Side-chain swaps in a minibinder against a Veg family protein

Target, a Veg family protein from Bacillota: MRKAKLQLEAVKAALEKMRGEYVVMNINRGRNKFERAEGVLTDLYPSIFTVVSDGKVTSYSYNDILSRNIRFCAKK

Starting binder, 89 residues: QEINFLIIFLFPGDKKDAEYEWNKFLKEYMSESQKESYLEFMKELKKEYKKFKSDDDIMEYMYKFFEKEGKPDALEILEEFFEGIRLLQ

The two are predicted to dock like this:
């Protein structure tokens, strides 16, 4: 259905606008385990994006944003 | 968090390449009449953007704009796209 594709492209477009900025995410790892991840949003690939913290690169899936398994936190 | 995130996203100043790409993407989902209504809406939104206090105000303006228009509308396409952008709030 084109609704899911619209939302995926919206997420990618929003992340492109945030490229180079410091981001904070709360990540649902299942079974009530949540992890905080943060760093500079660096690269966007077709299905994943990357965040750099202390020289370490971590990748995340856009689909996890769509499913709300990754939630961005307000910086202010 | 009553920041106009949609306004910052939609009218960003220096990040014109992203605006070009998503605008082009949205138009692929629209008929020619829908494109006309979309462009008119975006023009009016750009004129009015400083009046909005929150993203909810922008969504409400969009609903009222398309309720008022007797044309084929792009409301469902824009609603889904804007809600996707709002996932980053």

The site lay mainly along the target's N-terminal helix, where Leu6, Ala10, Val11, Ala13, Ala14, Leu15 and Met18 offered nonpolar surface among the polar Arg2, Lys3, Lys5, Gln7, Glu9 and Lys17. It continued onto Leu66, Arg68 and Phe72. The binder met it chiefly with helices 1, 2 and 5. All structures and outcomes here are predictions, with no affinity measurements behind them. Each mutant was made from, and compared with, the best design up to that point, called the parent; all swaps are in the binder.

Mutant 1. The swaps p.Ile77Thr + p.Leu88Val were predicted to hurt binding severely. In the parent's helix 5, Ile77 lay against target Leu6, and Leu88 nestled among target Val11, Ala14, Leu15, Met18 and Phe72. The mutant could not be placed reliably on the target. Both replacements were smaller and less suited to a helix, so either may have undermined the nonpolar packing.

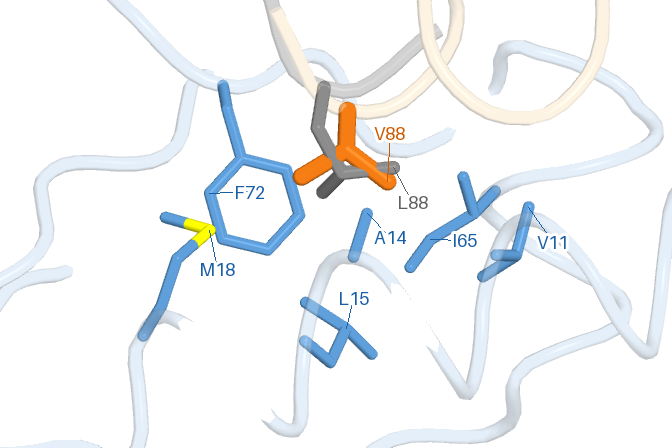
Close-up of p.Leu88Val with target Val11, Ala14, Leu15, Met18, Ile65 and Phe72, showing the old side chain in gray, the new one in orange and the target's residues in blue. Only one of the repeated predictions is pictured each time, with dashes for its possible hydrogen bonds; only those that persist from model to model count as bonds in the text.

Mutant 2. Carrying p.Tyr29Asp + p.Ile77Glu, the design was expected to bind far more weakly than the parent. Tyr29, in helix 2, had covered target Arg2, Lys5 and Leu6, and Ile77 had also met Leu6. No dependable binding geometry emerged. Carboxylates beside that leucine plausibly cost more than the nearby positive charges could repay.

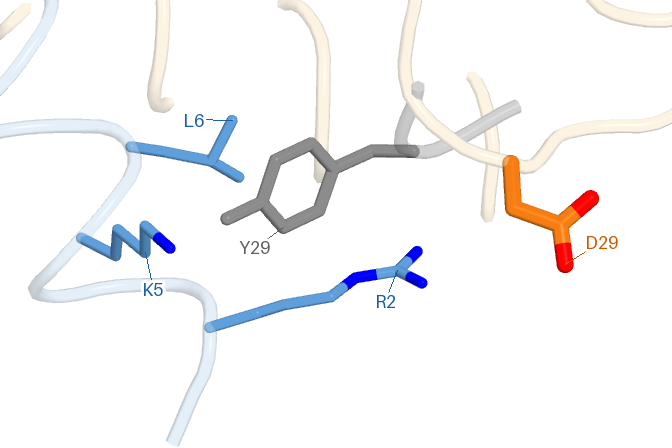
p.Tyr29Asp, overlaid on the parent's pose, with target Arg2, Lys5 and Leu6.

Mutant 3. The p.Phe9Leu + p.Leu26Met pair greatly reduced predicted affinity. Phe9, in helix 1, had rested on target Ala13, Ala14 and Lys17, while Leu26, in helix 2, only grazed target Leu6. The mutant's placement was uncertain. Leucine may have covered the alanines less well than a flat ring, but the change at 26 could also have been responsible.

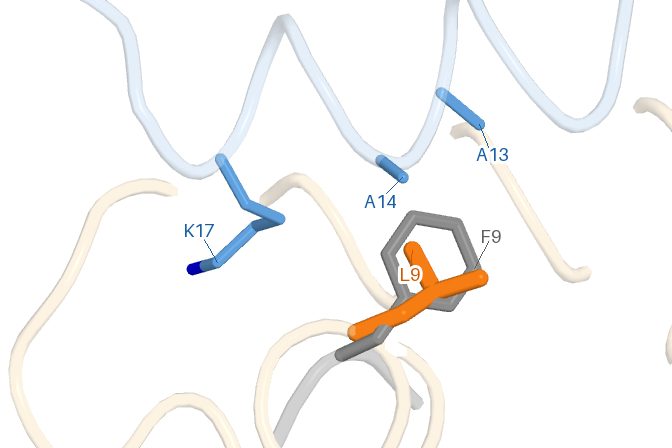
p.Phe9Leu with target Ala13, Ala14 and Lys17.

Mutant 4. In the p.Phe25Ile variant, the modelled interaction was greatly strengthened, and this mutant became the parent. Phe25, in helix 2, had contacted target Lys5, Leu6 and Glu9; Ile25 kept only Glu9. Elsewhere, binder Ile3 reached target Cys73 and Ala74, and binder Phe5 reached Met18. Binder Phe9, Ile77 and Leu88 lost contact with target Ala13, Leu6 and Val11, respectively. The smaller side chain may have let the binder settle differently and engage its N-terminal segment.

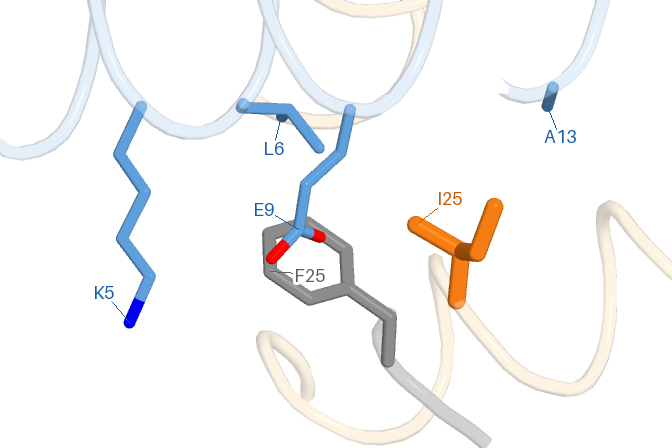
p.Phe25Ile with target Lys5, Leu6, Glu9 and Ala13.

Mutant 5. With p.Gln1His, the design ranked below the parent in predicted binding. The terminal Gln1 had brushed target Cys73 and Ala74, whereas His1 found no lasting partner. Binder Phe9 exchanged target Met18 for Ala13, and binder Tyr29 stopped packing on target Glu9. These small shifts did not clearly explain the decline.

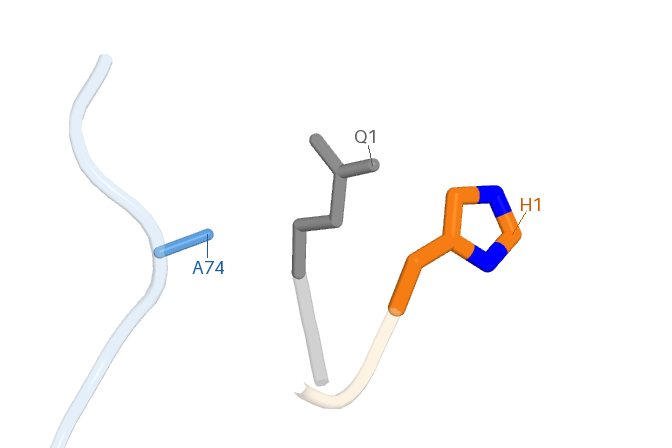
p.Gln1His with target Ala74.

Mutant 6. The combination p.Glu21Lys + p.Leu26Met appeared, in the prediction, to harm binding badly. Both sat in helix 2 at the interface margin, Glu21 near target Lys17 and Leu26 near target Leu6. The model found no convincing complex. A lysine might have repelled Lys17, although p.Leu26Met, shared with mutant 3, was also a suspect.

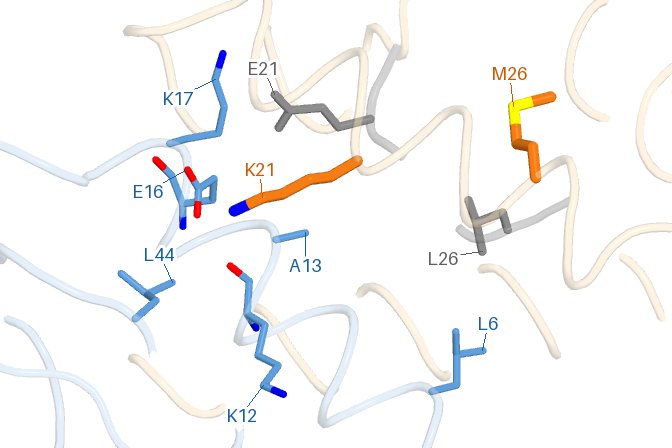
p.Glu21Lys + p.Leu26Met, overlaid on the parent's pose, with target Leu6, Lys12, Ala13, Glu16, Lys17 and Leu44.

Mutant 7. Carrying p.Gln1His + p.Pro12Ala, the design was a stronger predicted binder than the parent, and replaced it. His1 skimmed target Ala74, and position 12 had no persistent target contact before or after. Binder Phe9 again traded target Met18 for Ala13, now adding a backbone hydrogen bond to Lys17. Binder Lys24 formed a salt bridge with target Glu16, while binder Lys15 lost one with target Glu21. Comparison with mutant 5 credited the gain to p.Pro12Ala, at least alongside His1. Removing proline's backbone constraint may have let helix 1 sit better.

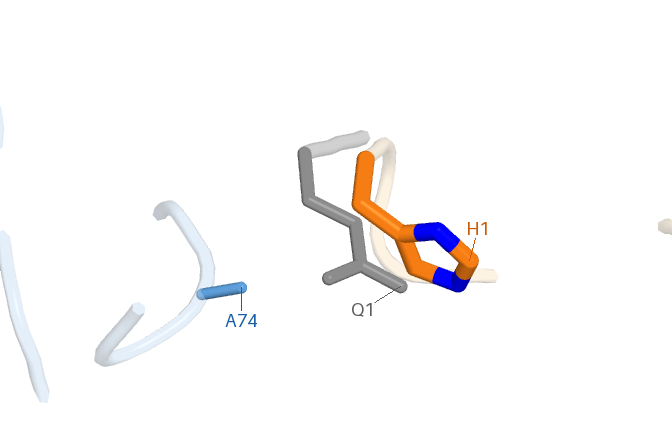
p.Gln1His with target Ala74.

Mutant 8. The p.Glu83Asp + p.Leu88Phe pair sharply lowered computed affinity. Position 83, in helix 5, remained barely within reach of target Gln7. Phe88 kept leucine's contacts with target Val11, Ala14, Leu15 and Phe72 and added Ile65, but the backbone-to-backbone hydrogen bond with Phe72 disappeared. Binder Ile3 and Phe5 lost target Ala74 and Phe72, respectively, and binder Phe9 lost its bond to Lys17. The ring may have been too bulky for the pocket, though it was not tested alone.

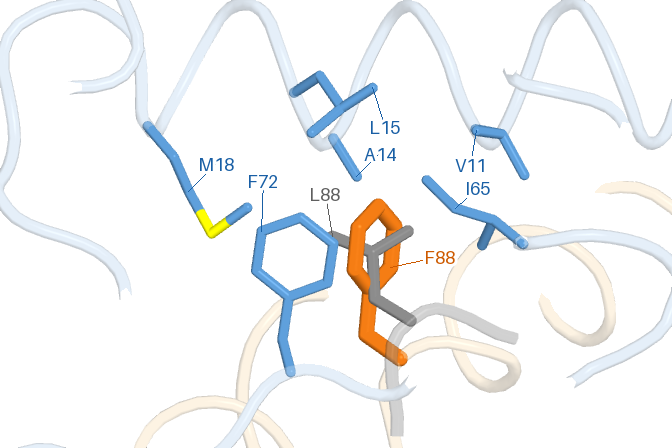
p.Leu88Phe with target Val11, Ala14, Leu15, Met18, Ile65 and Phe72.

Mutant 9. In the p.Lys24Asn + p.Tyr29Leu variant, the predicted interaction was drastically weakened. Lys24 had paired with target Glu16, and Tyr29 had both packed on target Arg2 and Leu6 and hydrogen-bonded to Arg2, Leu6 and Glu9. No trustworthy arrangement remained. Asparagine lacked the charge, and leucine lacked the ring and hydroxyl; either loss could have mattered.

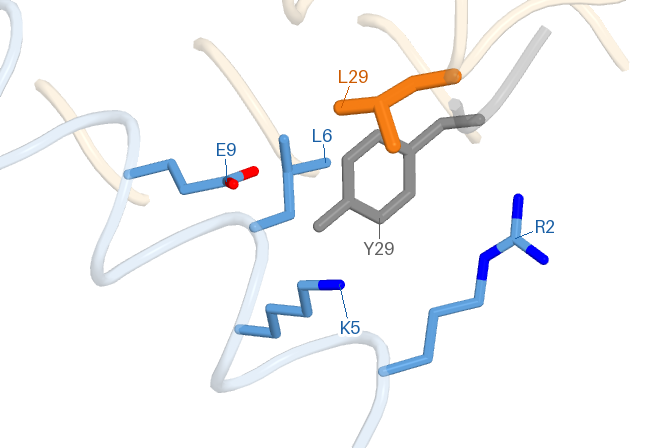
p.Tyr29Leu, overlaid on the parent's pose, with target Arg2, Lys5, Leu6 and Glu9.

Mutant 10. With p.Glu2Gln + p.Phe81Tyr, the design ranked alongside the parent in predicted binding, and the parent was retained. Position 2, in the N-terminal loop, had no regular target partner in either form. In helix 5, Tyr81 lay on target Leu6 and Ala10 as phenylalanine had, suggesting room for the hydroxyl.

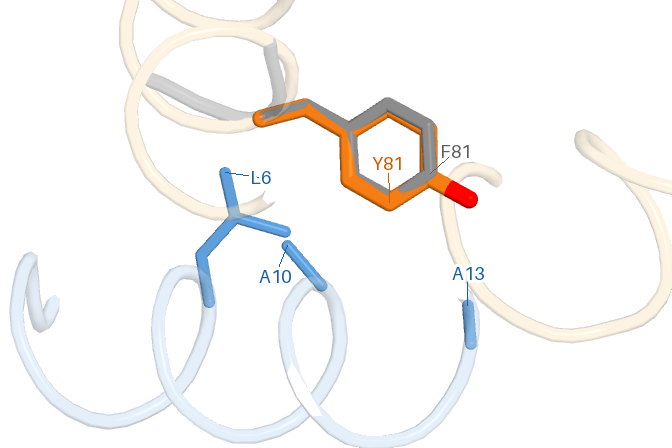
p.Phe81Tyr with target Leu6, Ala10 and Ala13.

Mutant 11. By prediction, p.Ile3Leu seemed not to matter for binding, and it was not kept. Both isomers packed from the N-terminal loop onto target Cys73 and Ala74. This patch apparently accepted either branching pattern.

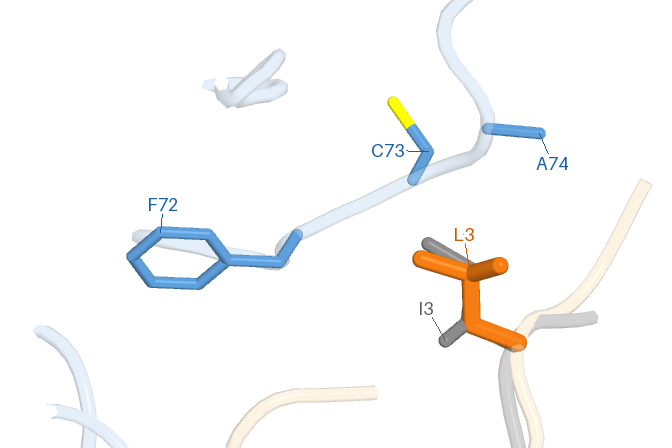
p.Ile3Leu with target Phe72, Cys73 and Ala74.

Mutant 12. Carrying p.Glu21Ile + p.Phe81Tyr, the design was modelled as a much weaker binder than the parent. Glu21 had lightly touched target Lys17, and Phe81 had covered target Leu6 and Ala10, but the mutant's position on the target was unresolved. Because Tyr81 was tolerated in mutant 10, p.Glu21Ile was the likelier cause. As in mutant 6, a negative charge near Lys17 had been removed.

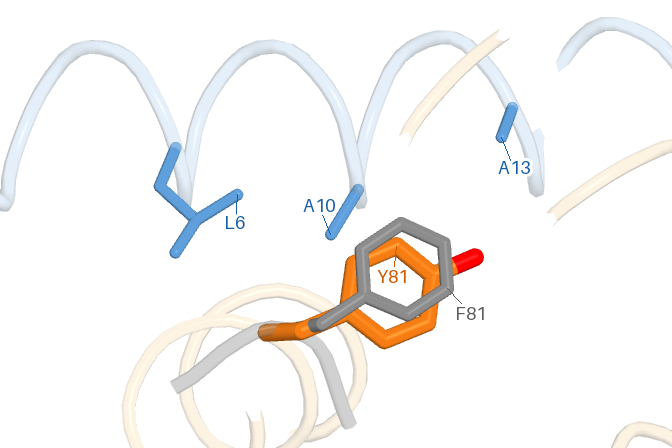
p.Phe81Tyr with target Leu6, Ala10 and Ala13.

Mutant 13. The p.Tyr20Arg + p.Phe81Leu pair was about neutral for predicted affinity and was not adopted. In helix 2, Arg20 gave up tyrosine's faint contact with target Glu16. Leu81 still covered target Leu6 and Ala10, so a ring seemed unnecessary there. Binder Ala12, Gly13 and Lys15 gained hydrogen bonds to target Lys17, perhaps offsetting the loss of binder Lys24's salt bridge and binder Leu87's contact with target Val11.

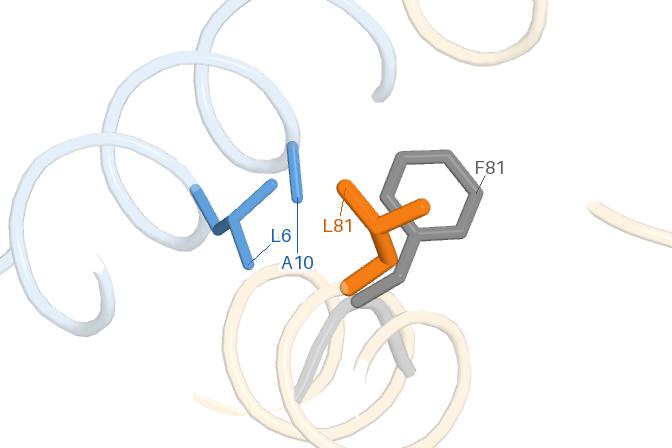
p.Phe81Leu with target Leu6 and Ala10.

Mutant 14. In the p.Leu26Arg + p.Glu83Lys variant, the computed interaction was severely weakened. Leu26 and Glu83 had only skirted target Leu6 and Gln7, respectively, and the mutant could not be docked with confidence. Such light contacts explained little. Added positive charge may have been unwelcome near target Arg2 and Lys3, or Leu26 may have supported the binder's own fold.

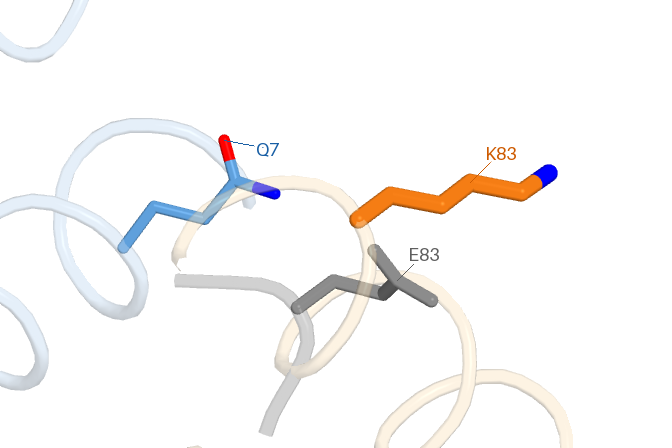
p.Glu83Lys, overlaid on the parent's pose, with target Gln7.

Mutant 15. With p.Phe81Tyr + p.Leu87Gln, the design fell far below the parent in predicted binding. Tyr81 preserved the contacts with target Leu6 and Ala10. Leu87, in helix 5, had packed on target Gln7, Val11 and Leu66, with its backbone bonded to Arg68. Gln87 kept only the Leu66 packing and hydrogen-bonded to Arg68 through its side chain instead, while binder Leu88 shifted from target Val11 to Ile65. Given mutant 10, the polar amide on this nonpolar patch was the probable cause.

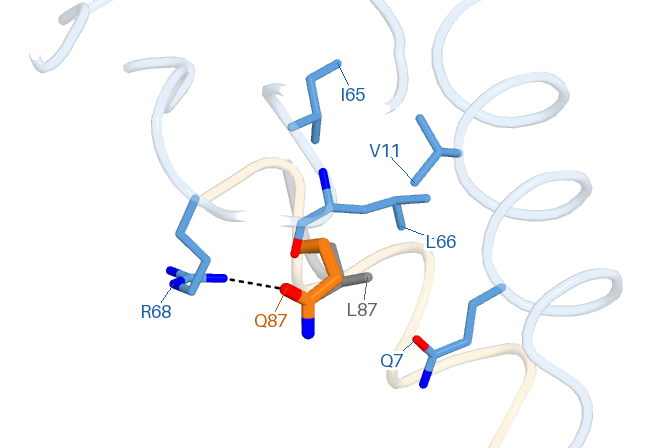
p.Leu87Gln with target Gln7, Val11, Ile65, Leu66 and Arg68.

Mutant 16. The swaps p.Tyr63Arg + p.Glu80Asp were predicted to help binding, and this mutant became the parent. Position 63, in helix 4, made no sustained target contact either way. In helix 5, the shorter Asp80 still packed on target Lys3 but lost glutamate's salt bridge to it, and now bonded to target Gln7 through its backbone. Binder Glu76 gained a salt bridge with target Arg2, while binder Leu87 lost Val11. The new ion pair may have contributed, but neither swap could be credited alone.

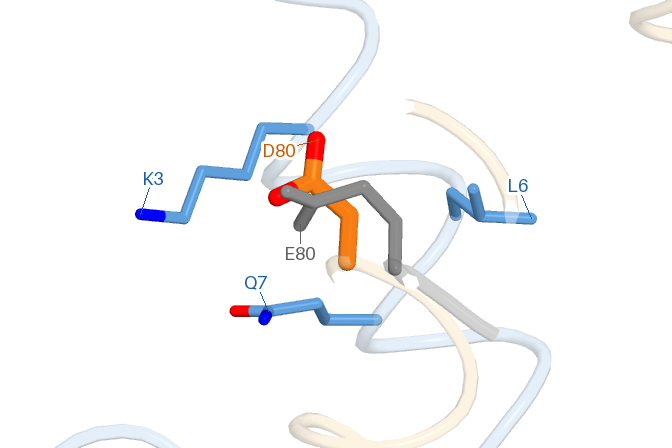
p.Glu80Asp with target Lys3, Leu6 and Gln7.

Mutant 17. Carrying p.Ile25Val + p.Glu76Arg, the design was expected to bind more weakly than the parent. Val25 still touched target Glu9, but Arg76, in helix 5, lost the salt bridge with target Arg2 and found no substitute. Binder Ile3 lost target Cys73, and binder Phe5 lost Met18 and Phe72, while binder Leu10 and Leu88 gained target Lys17 and Ile65, respectively. Charge reversal was a plausible cause, although the smaller valine may also have shifted the binder.

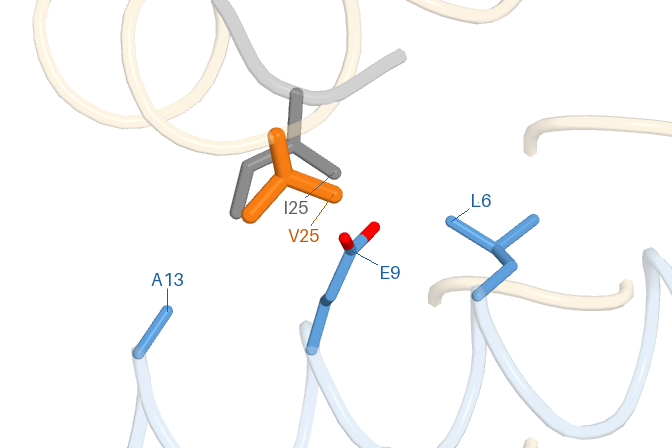
p.Ile25Val with target Leu6, Glu9 and Ala13.

Mutant 18. The p.His1Lys swap left predicted affinity essentially unchanged and was not carried forward. In this parent, His1 packed against and hydrogen-bonded to target Lys76, whereas Lys1 only brushed target Ala74. That terminal contact apparently contributed little.

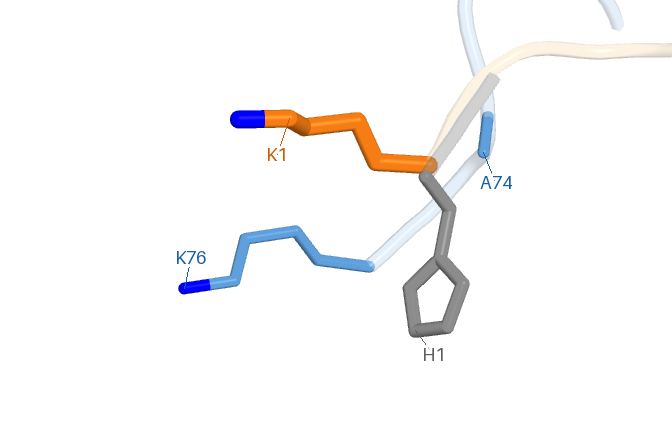
p.His1Lys with target Ala74 and Lys76.

The best design overall was mutant 16, which carried p.Gln1His + p.Pro12Ala + p.Phe25Ile + p.Tyr63Arg + p.Glu80Asp. It was predicted to bind far better than the starting binder, with a confidently modelled interface.

Final binder: HEINFLIIFLFAGDKKDAEYEWNKILKEYMSESQKESYLEFMKELKKEYKKFKSDDDIMEYMRKFFEKEGKPDALEILEDFFEGIRLLQ

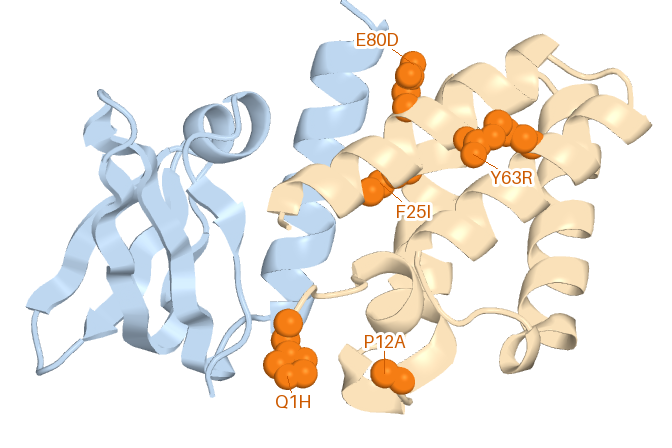
The whole final complex, with the target in pale blue, the binder in pale orange and the side chains that differ from the start as orange spheres.

For this target, the predictions favored nonpolar coverage of the N-terminal helix and the adjoining Phe72 region. In binder helix 5, they favored leucine at 88 against target Val11, Ala14 and Phe72, and leucine at 87 against Leu66, with both backbones hydrogen-bonded to the target. Binder Ile85 covered target Ala10 and Ala14, and position 81 accepted phenylalanine, tyrosine or leucine over Leu6 and Ala10. Near the binder's N-terminus, isoleucine or leucine at 3 suited target Cys73 and Ala74, while Phe5 covered Met18 and Phe72, and Phe9 covered Ala14 and Lys17.

The best-isolated preferences were isoleucine over phenylalanine at binder position 25 and, alongside His1, alanine over proline at 12. Around the edge, the predictions favored binder Tyr29 against target Arg2, Leu6 and Glu9, and acidic binder residues at 21, 76 and 80 near target Lys17, Arg2 and Lys3, respectively. They argued against smaller or bulkier residues at binder position 88, polar ones at 77 or 87, positive charge at 21, 76 or 83, and replacement of Phe9, Leu26 or Tyr29. These warnings all came from paired swaps, so they were less certain for any single position.